A binder for this site has to cover greasy side chains on neighboring helices while accommodating the arginines and glutamates around them. The target is the CRISPR type III-B/RAMP module-associated protein Cmr5 from the TACK group, or possibly one domain of it.

Target sequence: MQERALSSPEERAINDFRLVYRLFQEIAKVSDRKDFGKSFRARAREMPSLLYEVGVIPALSFMYAKTDDADKQVYRIFVDFVRNIQITPEDSKKLNSTEGGYAAYLYLTLLEIKRLMPEKNMDPSTPISCIDALIGFGRVPVILPSLLMPYLLEIKRLAEAVFPSE

Starting minibinder: MEAFLSLLSELVSRSGDPDELELSSEEIAELAEALREADPKDEKFSKLKSAFFRAYERGNEEGAQFFIRVAAKQYLKR

Backbone model:
């Protein structure tokens, strides 16, 4: 029995989306910042097409460039929250909602890539090492964007159902 | 729509906080019946209804309950 047989991409998307929702609700509680869901929704609508147009590695690199500022605090704060480390008001003041939307979306995309390619043992908490591992494959499987789509399209539908538009 | 929101309001009043709402399988089924007949005038509510039923019909009670909590936060006034 394989792990993929235990859940569908849609069920995995629901479970991961709940985590992103919790993060953004916690940010709103500690900082009164409420625009992270809107930013994530925008990414969830944009990125599936980008993945098909430019391929997985360029799309991930673009998302990483959008989430990795000089301090790398946006992505780290999100990873800490996933690990049950509380977000402080001071941390939340450093967050940019555009970067936070990209950070959350990048993390979810890497989670699903890890599930689809378990033999590579990627760690979504370190996104540059994941991108390096994919580059090191020589050729990323041509079908990887297609394998990601059921998951990413469910994330899009959930974001549209739950988060406000621009 | 009114029947769904009325039932949801009653259930939330017992916990006081929509984020901490915990529902039995029977209560979720009751909300599902009311929600099937709800005629949303709001495209966002229509999408939320669809997301709820995708979880509910697959037996994902945690997912179904999550969408009920979202509905409570967004559509009940306090």
């Amino acid at each position: 029995m394989q792990e993929r047989a235990l859940s569908s991409p849609e069920e995995r998307a629901i479970n991961d989306f709940r985590l992103v929702y919790r993060l953004f609700q916690e940010i709103a509680k500690v900082s009164d910042r409420k625009d992270f869901g809107k930013s994530f929704r925008a990414r969830a609508r944009e990125m599936p097409s980008l993945l098909y147009e430019v391929g997985v590695i360029p799309a991930l690199s673009f998302m990483y460039a959008k989430t990795d500022d000089a301090d790398k605090q946006v992505y780290r704060i999100f990873v800490d929250f996933v690990r049950n480390i509380q977000i402080t008001p001071e941390d939340s003041k450093k967050l940019n909602s555009t970067e936070g939307g990209y950070a959350a979306y990048l993390y979810l995309t890497l989670l699903e890539i890890k599930r689809l390619m378990p033999e590579k043992n990627m760690d979504p908490s370190t996104p540059i090492s994941c991108i390096d591992a994919l580059i090191g494959f020589g050729r990323v499987p041509v079908i990887l964007p297609s394998l990601l789509m059921p998951y990413l399209l469910e994330i899009k539908r959930l974001a549209e159902a739950v988060f406000p538009s621009e | 729509m009114e029947a769904f929101l009325s039932l949801l309001s009653e259930l939330v009043s017992r916990s006081g906080d929509p984020d901490e709402l915990e529902l039995s399988s029977e209560e979720i089924a009751e909300l599902a019946e009311a929600l099937r007949e709800a005629d949303p005038k709001d495209e966002k509510f229509s999408k939320l209804k669809s997301a709820f039923f995708r979880a509910y019909e697959r037996g994902n009670e945690e997912g179904a309950q999550f969408f009920i909590r979202v509905a409570a936060k967004q559509y009940l006034k306090r």

All structures and binding effects here are computed, not measured, and may be mistaken. Changes are always to the binder, and each variant is built from and compared with the incumbent, the best design so far.

Q: What affinity change is expected from lysine 47 to serine with arginine 54 to lysine?

A: A large decrease. In the incumbent, these helix 3 residues form salt bridges, Lys47 with target Glu160 and Arg54 with target Glu154. Serine has no charge and lysine offers fewer hydrogen bonds than arginine, so both links may suffer. No reliable pose emerges to confirm this.

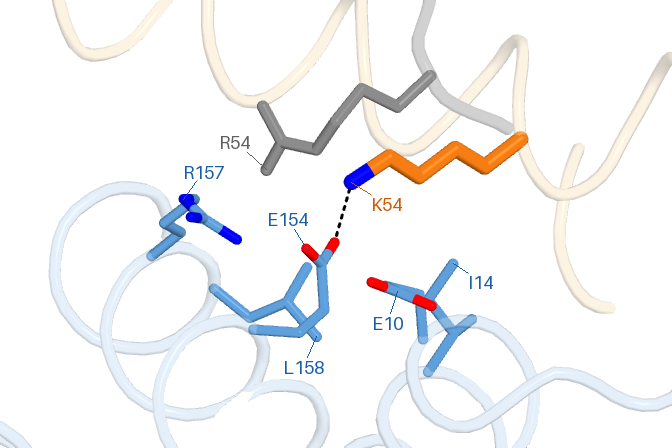
Arginine 54 to lysine near target Glu154 and Arg157, with the old side chain gray, the new orange and target residues blue. In every panel, a dashed line is a polar contact in that particular model; the text follows the consensus of the predictions, so the two can differ.

Q: Is arginine 58 to lysine with phenylalanine 66 to histidine predicted to be beneficial, detrimental or neutral?

A: Strongly detrimental. Binder Arg58 hydrogen-bonds to target Ser8, while Phe66, on helix 4, rests against target Phe17, Arg18 and Tyr21. The variant cannot be placed confidently, but a smaller, more polar ring plausibly suits that aromatic patch poorly.

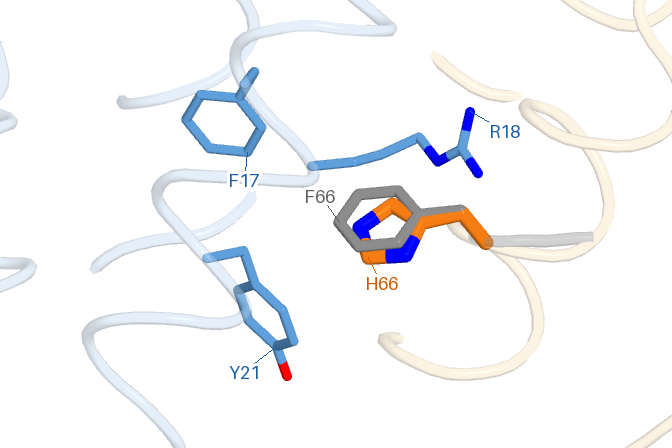
Phenylalanine 66 to histidine, overlaid on the earlier pose beside target Phe17, Arg18 and Tyr21.

Q: Is phenylalanine 66 to arginine with lysine 73 to isoleucine modelled as better, worse or a tie?

A: Far worse, with no dependable pose. Binder Lys73 only grazes target Tyr21 and Gln25. Suspicion falls more on position 66, where a positive charge would replace the ring beside target Arg18, though the two effects cannot be separated.

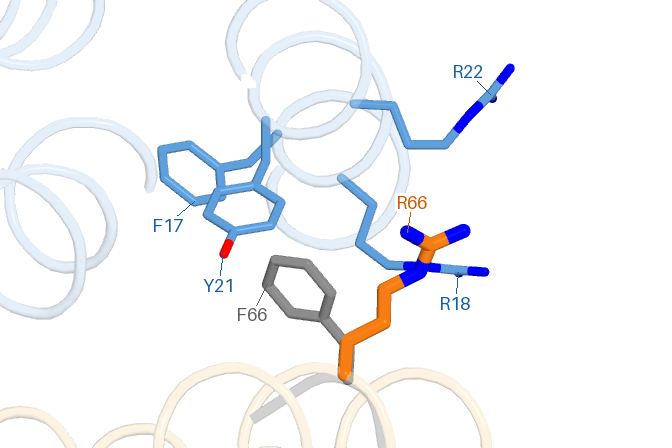
Phenylalanine 66 to arginine, overlaid on the earlier pose near target Phe17, Arg18, Tyr21 and Arg22.

Q: Does alanine 55 to leucine with glutamine 74 to glutamate leave predicted binding unchanged?

A: No, it falls sharply. Binder Ala55 brushes target Ile14, and Gln74 hydrogen-bonds to the backbone of target Val162. Glutamate cannot donate a hydrogen bond, and leucine might fit awkwardly, but without a trustworthy pose both ideas remain guesses.

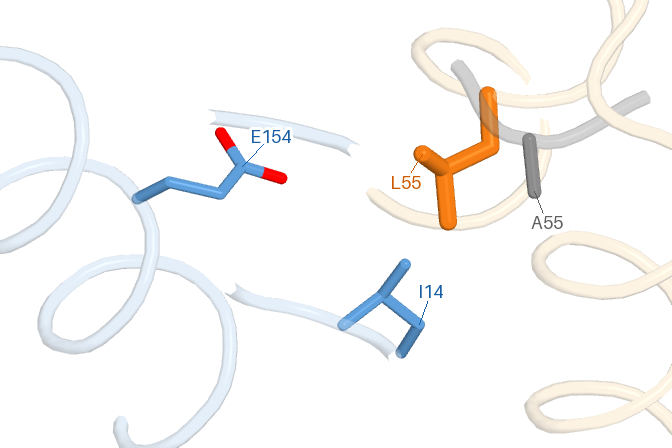
Alanine 55 to leucine near target Ile14 and Glu154.

Q: Briefly, what is the expected effect of lysine 44 to glutamine with leucine 48 to phenylalanine?

A: Enhanced binding. On helix 3, Lys44 lay against target Ala161 and Val162 and bonded to the latter's backbone. Gln44 instead bonds to the backbone of target Phe163, so a neutral amide may suit this helix end. Phe48, like the leucine, only skims the target, and binder Arg58 loses its bond to Ser8. Both changes carry forward.

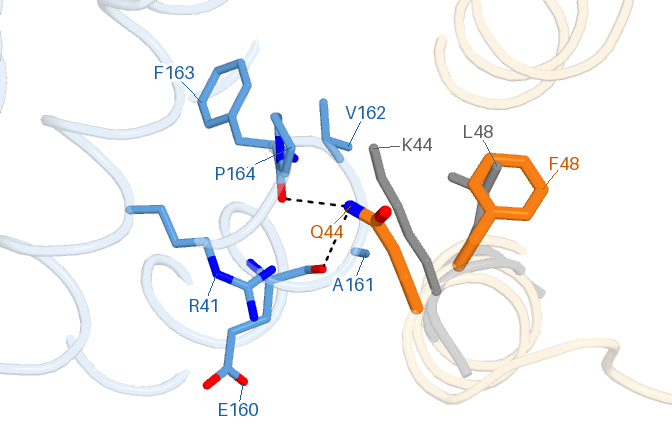
Lysine 44 to glutamine and leucine 48 to phenylalanine near target Ala161, Val162 and Phe163.

Q: Does arginine 69 to glutamine with glutamine 74 to asparagine give a stronger or weaker predicted binder?

A: A stronger one. On helix 4, position 69 makes no lasting target contact either way, and Asn74 preserves the bond to target Val162's backbone. The contacts leave the gain unexplained. Both changes join the incumbent.

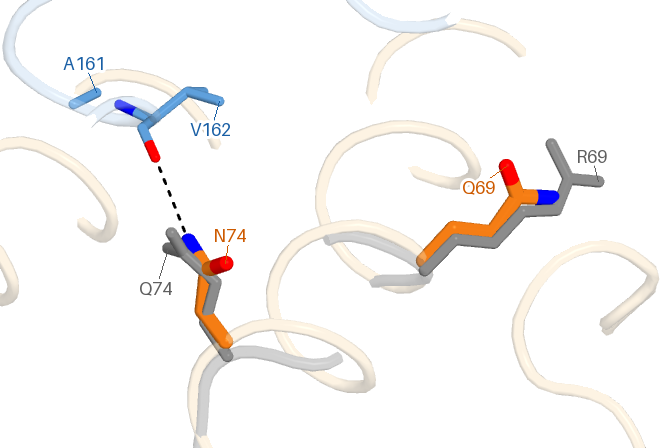
Glutamine 74 to asparagine and arginine 69 to glutamine, with target Ala161 and Val162.

Q: How is affinity expected to respond to phenylalanine 48 to proline with glutamate 62 to lysine?

A: With a large decrease. No convincing pose is found, and either change could be responsible. Proline may distort helix 3 where Phe48 grazes target Ala161, while lysine would turn Glu62's salt bridge with target Arg18 into repulsion.

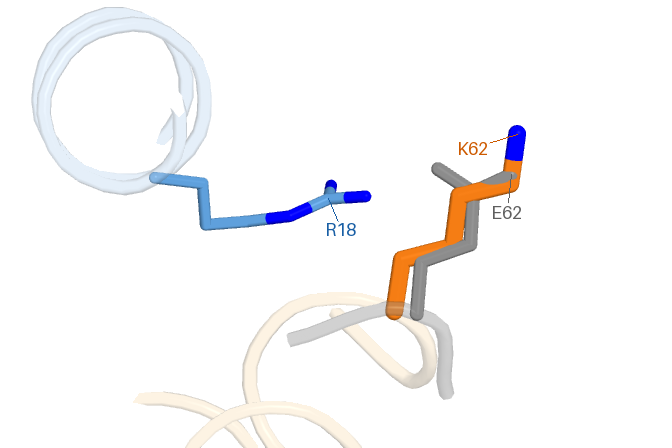
Glutamate 62 to lysine beside target Arg18.

Q: Which prediction fits alanine 55 to isoleucine: beneficial, detrimental or neutral?

A: Beneficial. Alanine hardly reached target Ile14, whereas isoleucine packs against it, probably filling a hydrophobic gap. Contact with target Ala161 also passes from binder Lys47 to Phe67. This lone change earns the credit and is kept. The earlier leucine came paired with another change, so it may have been either harmless or the wrong shape.

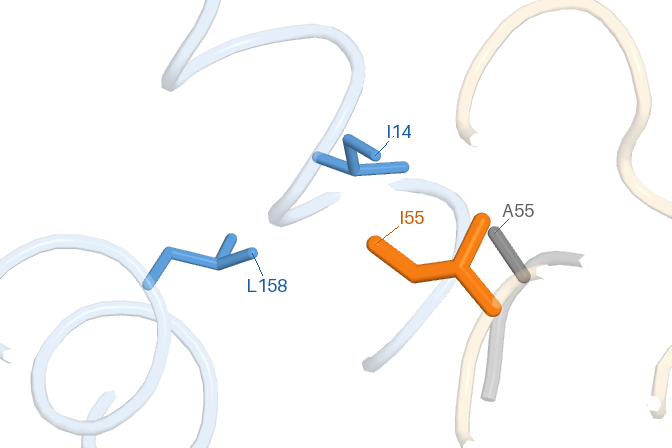
Alanine 55 to isoleucine near target Ile14 and Leu158.

Q: Better, worse or tie: what is predicted for serine 50 to glutamate?

A: About a tie. Neither side chain at this helix 3 position holds a target contact, so the added charge apparently finds no partner. The incumbent keeps serine.

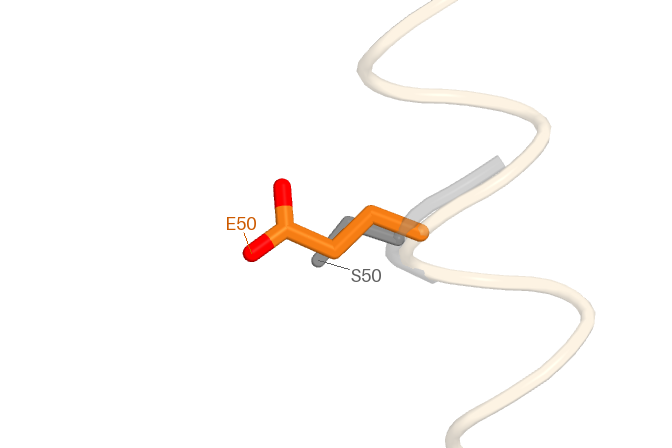
Serine 50 to glutamate, with no target residue near enough to draw.

Q: Is modelled binding unchanged by phenylalanine 48 to threonine with arginine 58 to glycine?

A: No, it drops steeply. Thr48 gains a hydrogen bond to target Ala161's backbone, but Gly58 gives up the packing that Arg58 now makes against target Glu10. Both new residues also favor helices less, which may destabilize helix 3. The variant is dropped.

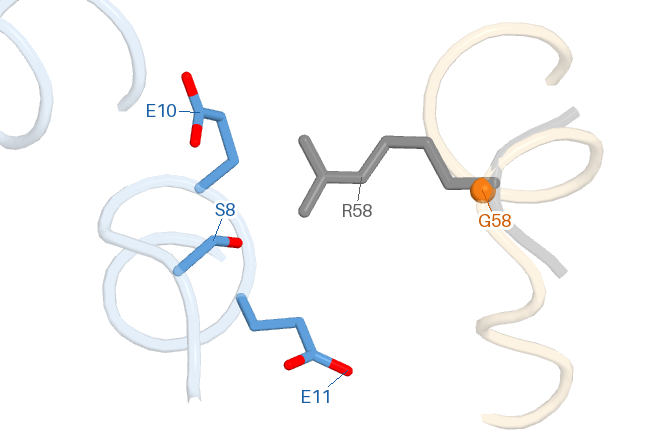
Arginine 58 to glycine near target Ser8, Glu10 and Glu11.

Q: In short, what effect is expected from asparagine 60 to glutamine with phenylalanine 66 to glycine?

A: Greatly diminished binding, with no credible pose. Binder Asn60, in a loop, lies just within reach of target Glu11 and Ile14. The likelier cause is glycine, which removes the ring covering target Phe17 and Tyr21 and may loosen helix 4.

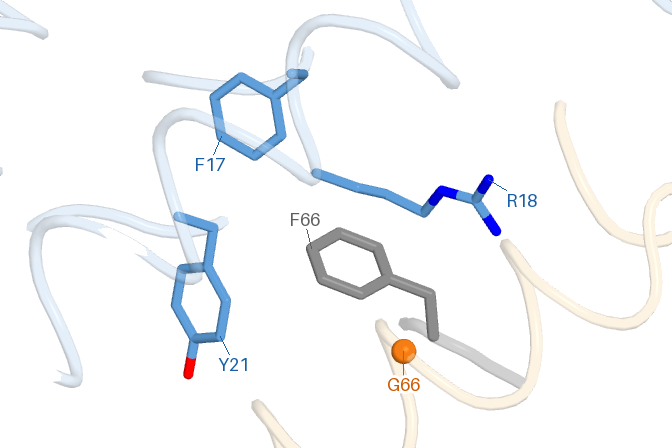
Phenylalanine 66 to glycine beside target Phe17, Arg18 and Tyr21.

Q: With alanine 51 to valine and phenylalanine 67 to leucine, is the predicted binder stronger or weaker?

A: Stronger. Ala51 scarcely met target Ala161, but Val51 nestles against Arg157, Leu158 and Ala161. Phe67 covered target Leu158, Ala161 and Val162, whereas Leu67 leans on Ile14. Binder Arg54 also gains a salt bridge to target Glu10. Enlarging one side chain while shrinking the other may improve the fit, and the pair is retained.

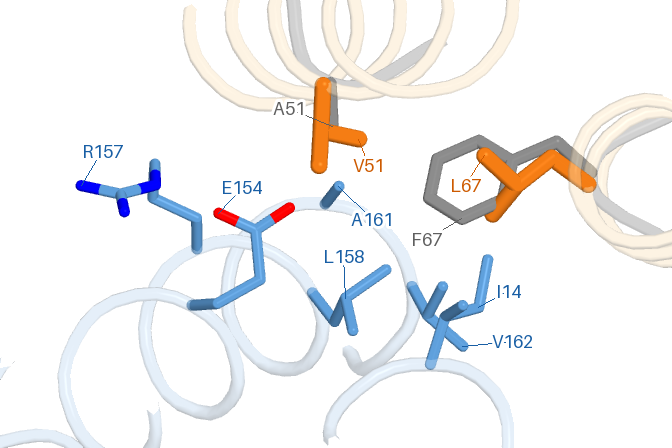
Phenylalanine 67 to leucine and alanine 51 to valine among target Ile14, Arg157, Leu158 and Ala161.

Q: What is the expected affinity change for valine 51 to glutamine with arginine 54 to glutamate?

A: A large decrease. Gln51 hydrogen-bonds to target Glu160 but leaves Leu158, and Glu54 forfeits the salt bridges to target Glu10 and Glu154. Binder Gln44's backbone bonds and Lys47's salt bridge vanish too. One new hydrogen bond seems poor compensation, and the incumbent stays.

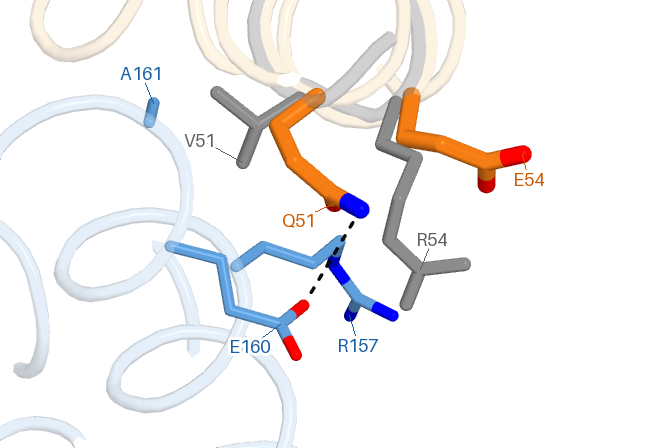
Valine 51 to glutamine and arginine 54 to glutamate near target Arg157, Glu160 and Ala161, with the old binder overlaid on the new pose.

Q: Choose a predicted label for glutamine 44 to isoleucine with asparagine 60 to isoleucine: beneficial, detrimental or neutral?

A: Detrimental. Ile44 touches target Ala161 but cannot make glutamine's hydrogen bonds, which by now reach the backbones of Ala161 and Phe163. Ile60 settles against target Glu10 and Glu11. Both put hydrocarbon beside polar groups, which may explain the loss, and neither is kept.

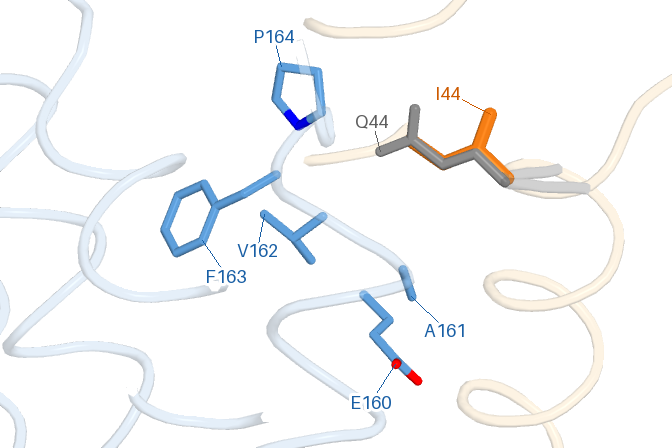
Glutamine 44 to isoleucine near target Ala161, Val162 and Phe163.

Q: Is lysine 47 to arginine with asparagine 60 to glycine computed to be better, worse or a tie?

A: Worse. Arg47 keeps the salt bridge to target Glu160 and adds contact with Ala161, but like lysine it sits near the positive Arg41 and Arg45. Gly60 loses only faint contacts. Nothing here clearly accounts for the decline, and the incumbent stands.

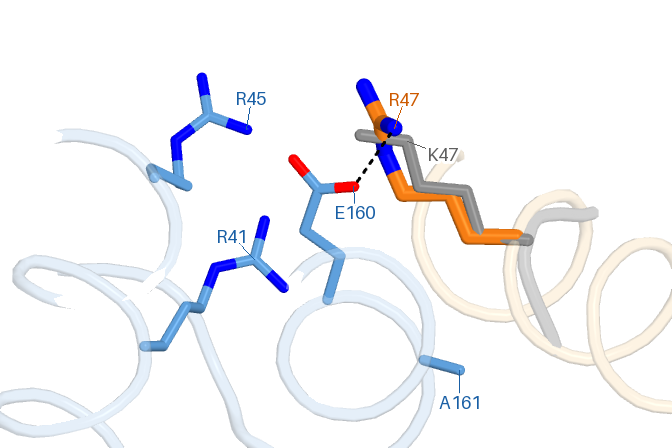
Lysine 47 to arginine among target Arg41, Arg45, Glu160 and Ala161.

Q: Does phenylalanine 66 to methionine leave expected binding unchanged?

A: No, it goes down a long way. Met66 still meets target Phe17, Arg18 and Tyr21 but misses Ile14, which Phe66 now reaches. Binder Leu67 also leaves Ile14, and Arg54 loses its bridge to Glu10. This isolated change suggests that the broad, rigid ring matters beyond greasiness, consistent with the histidine, arginine and glycine variants. Phenylalanine stays.

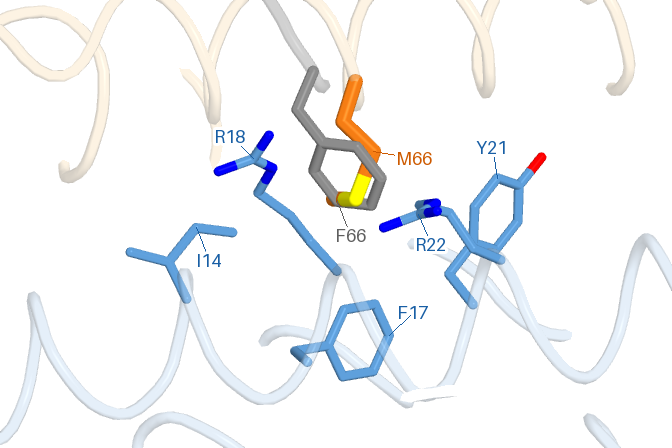
Phenylalanine 66 to methionine beside target Ile14, Phe17, Arg18 and Tyr21.

The best design overall carries Gln44, Phe48, Val51, Ile55, Leu67, Gln69 and Asn74. It is predicted to bind far better than the start, with a confidently modelled interface.

Final sequence: MEAFLSLLSELVSRSGDPDELELSSEEIAELAEALREADPKDEQFSKFKSVFFRIYERGNEEGAQFLIQVAAKNYLKR

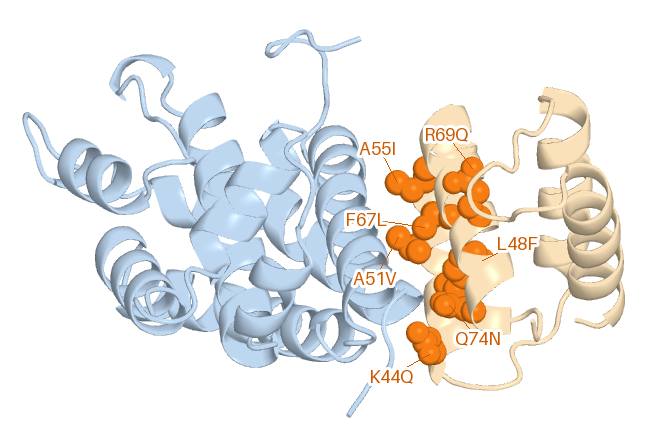
The final complex, with the target pale blue, the binder pale orange and changed side chains as orange spheres.

The predictions favor a hydrophobic center on binder helices 3 and 4: phenylalanine at 66 against target Phe17 and Tyr21, isoleucine at 55 and leucine at 67 on Ile14, valine at 51 on Leu158 and Ala161, and valine at 70 on Tyr21 and Val162. Around it, they favor neutral amides at 44 and 74 for the target backbone from Ala161 to Phe163, and complementary charges, with binder Lys47 facing Glu160, Arg54 facing Glu10 and Glu154, and Glu62 facing Arg18.

They argue most clearly against replacing Phe66. On the weaker evidence of paired changes, they also discourage reversing those charges, removing the hydrogen-bond donors at 44 and 74, and putting proline or glycine into the contact helices.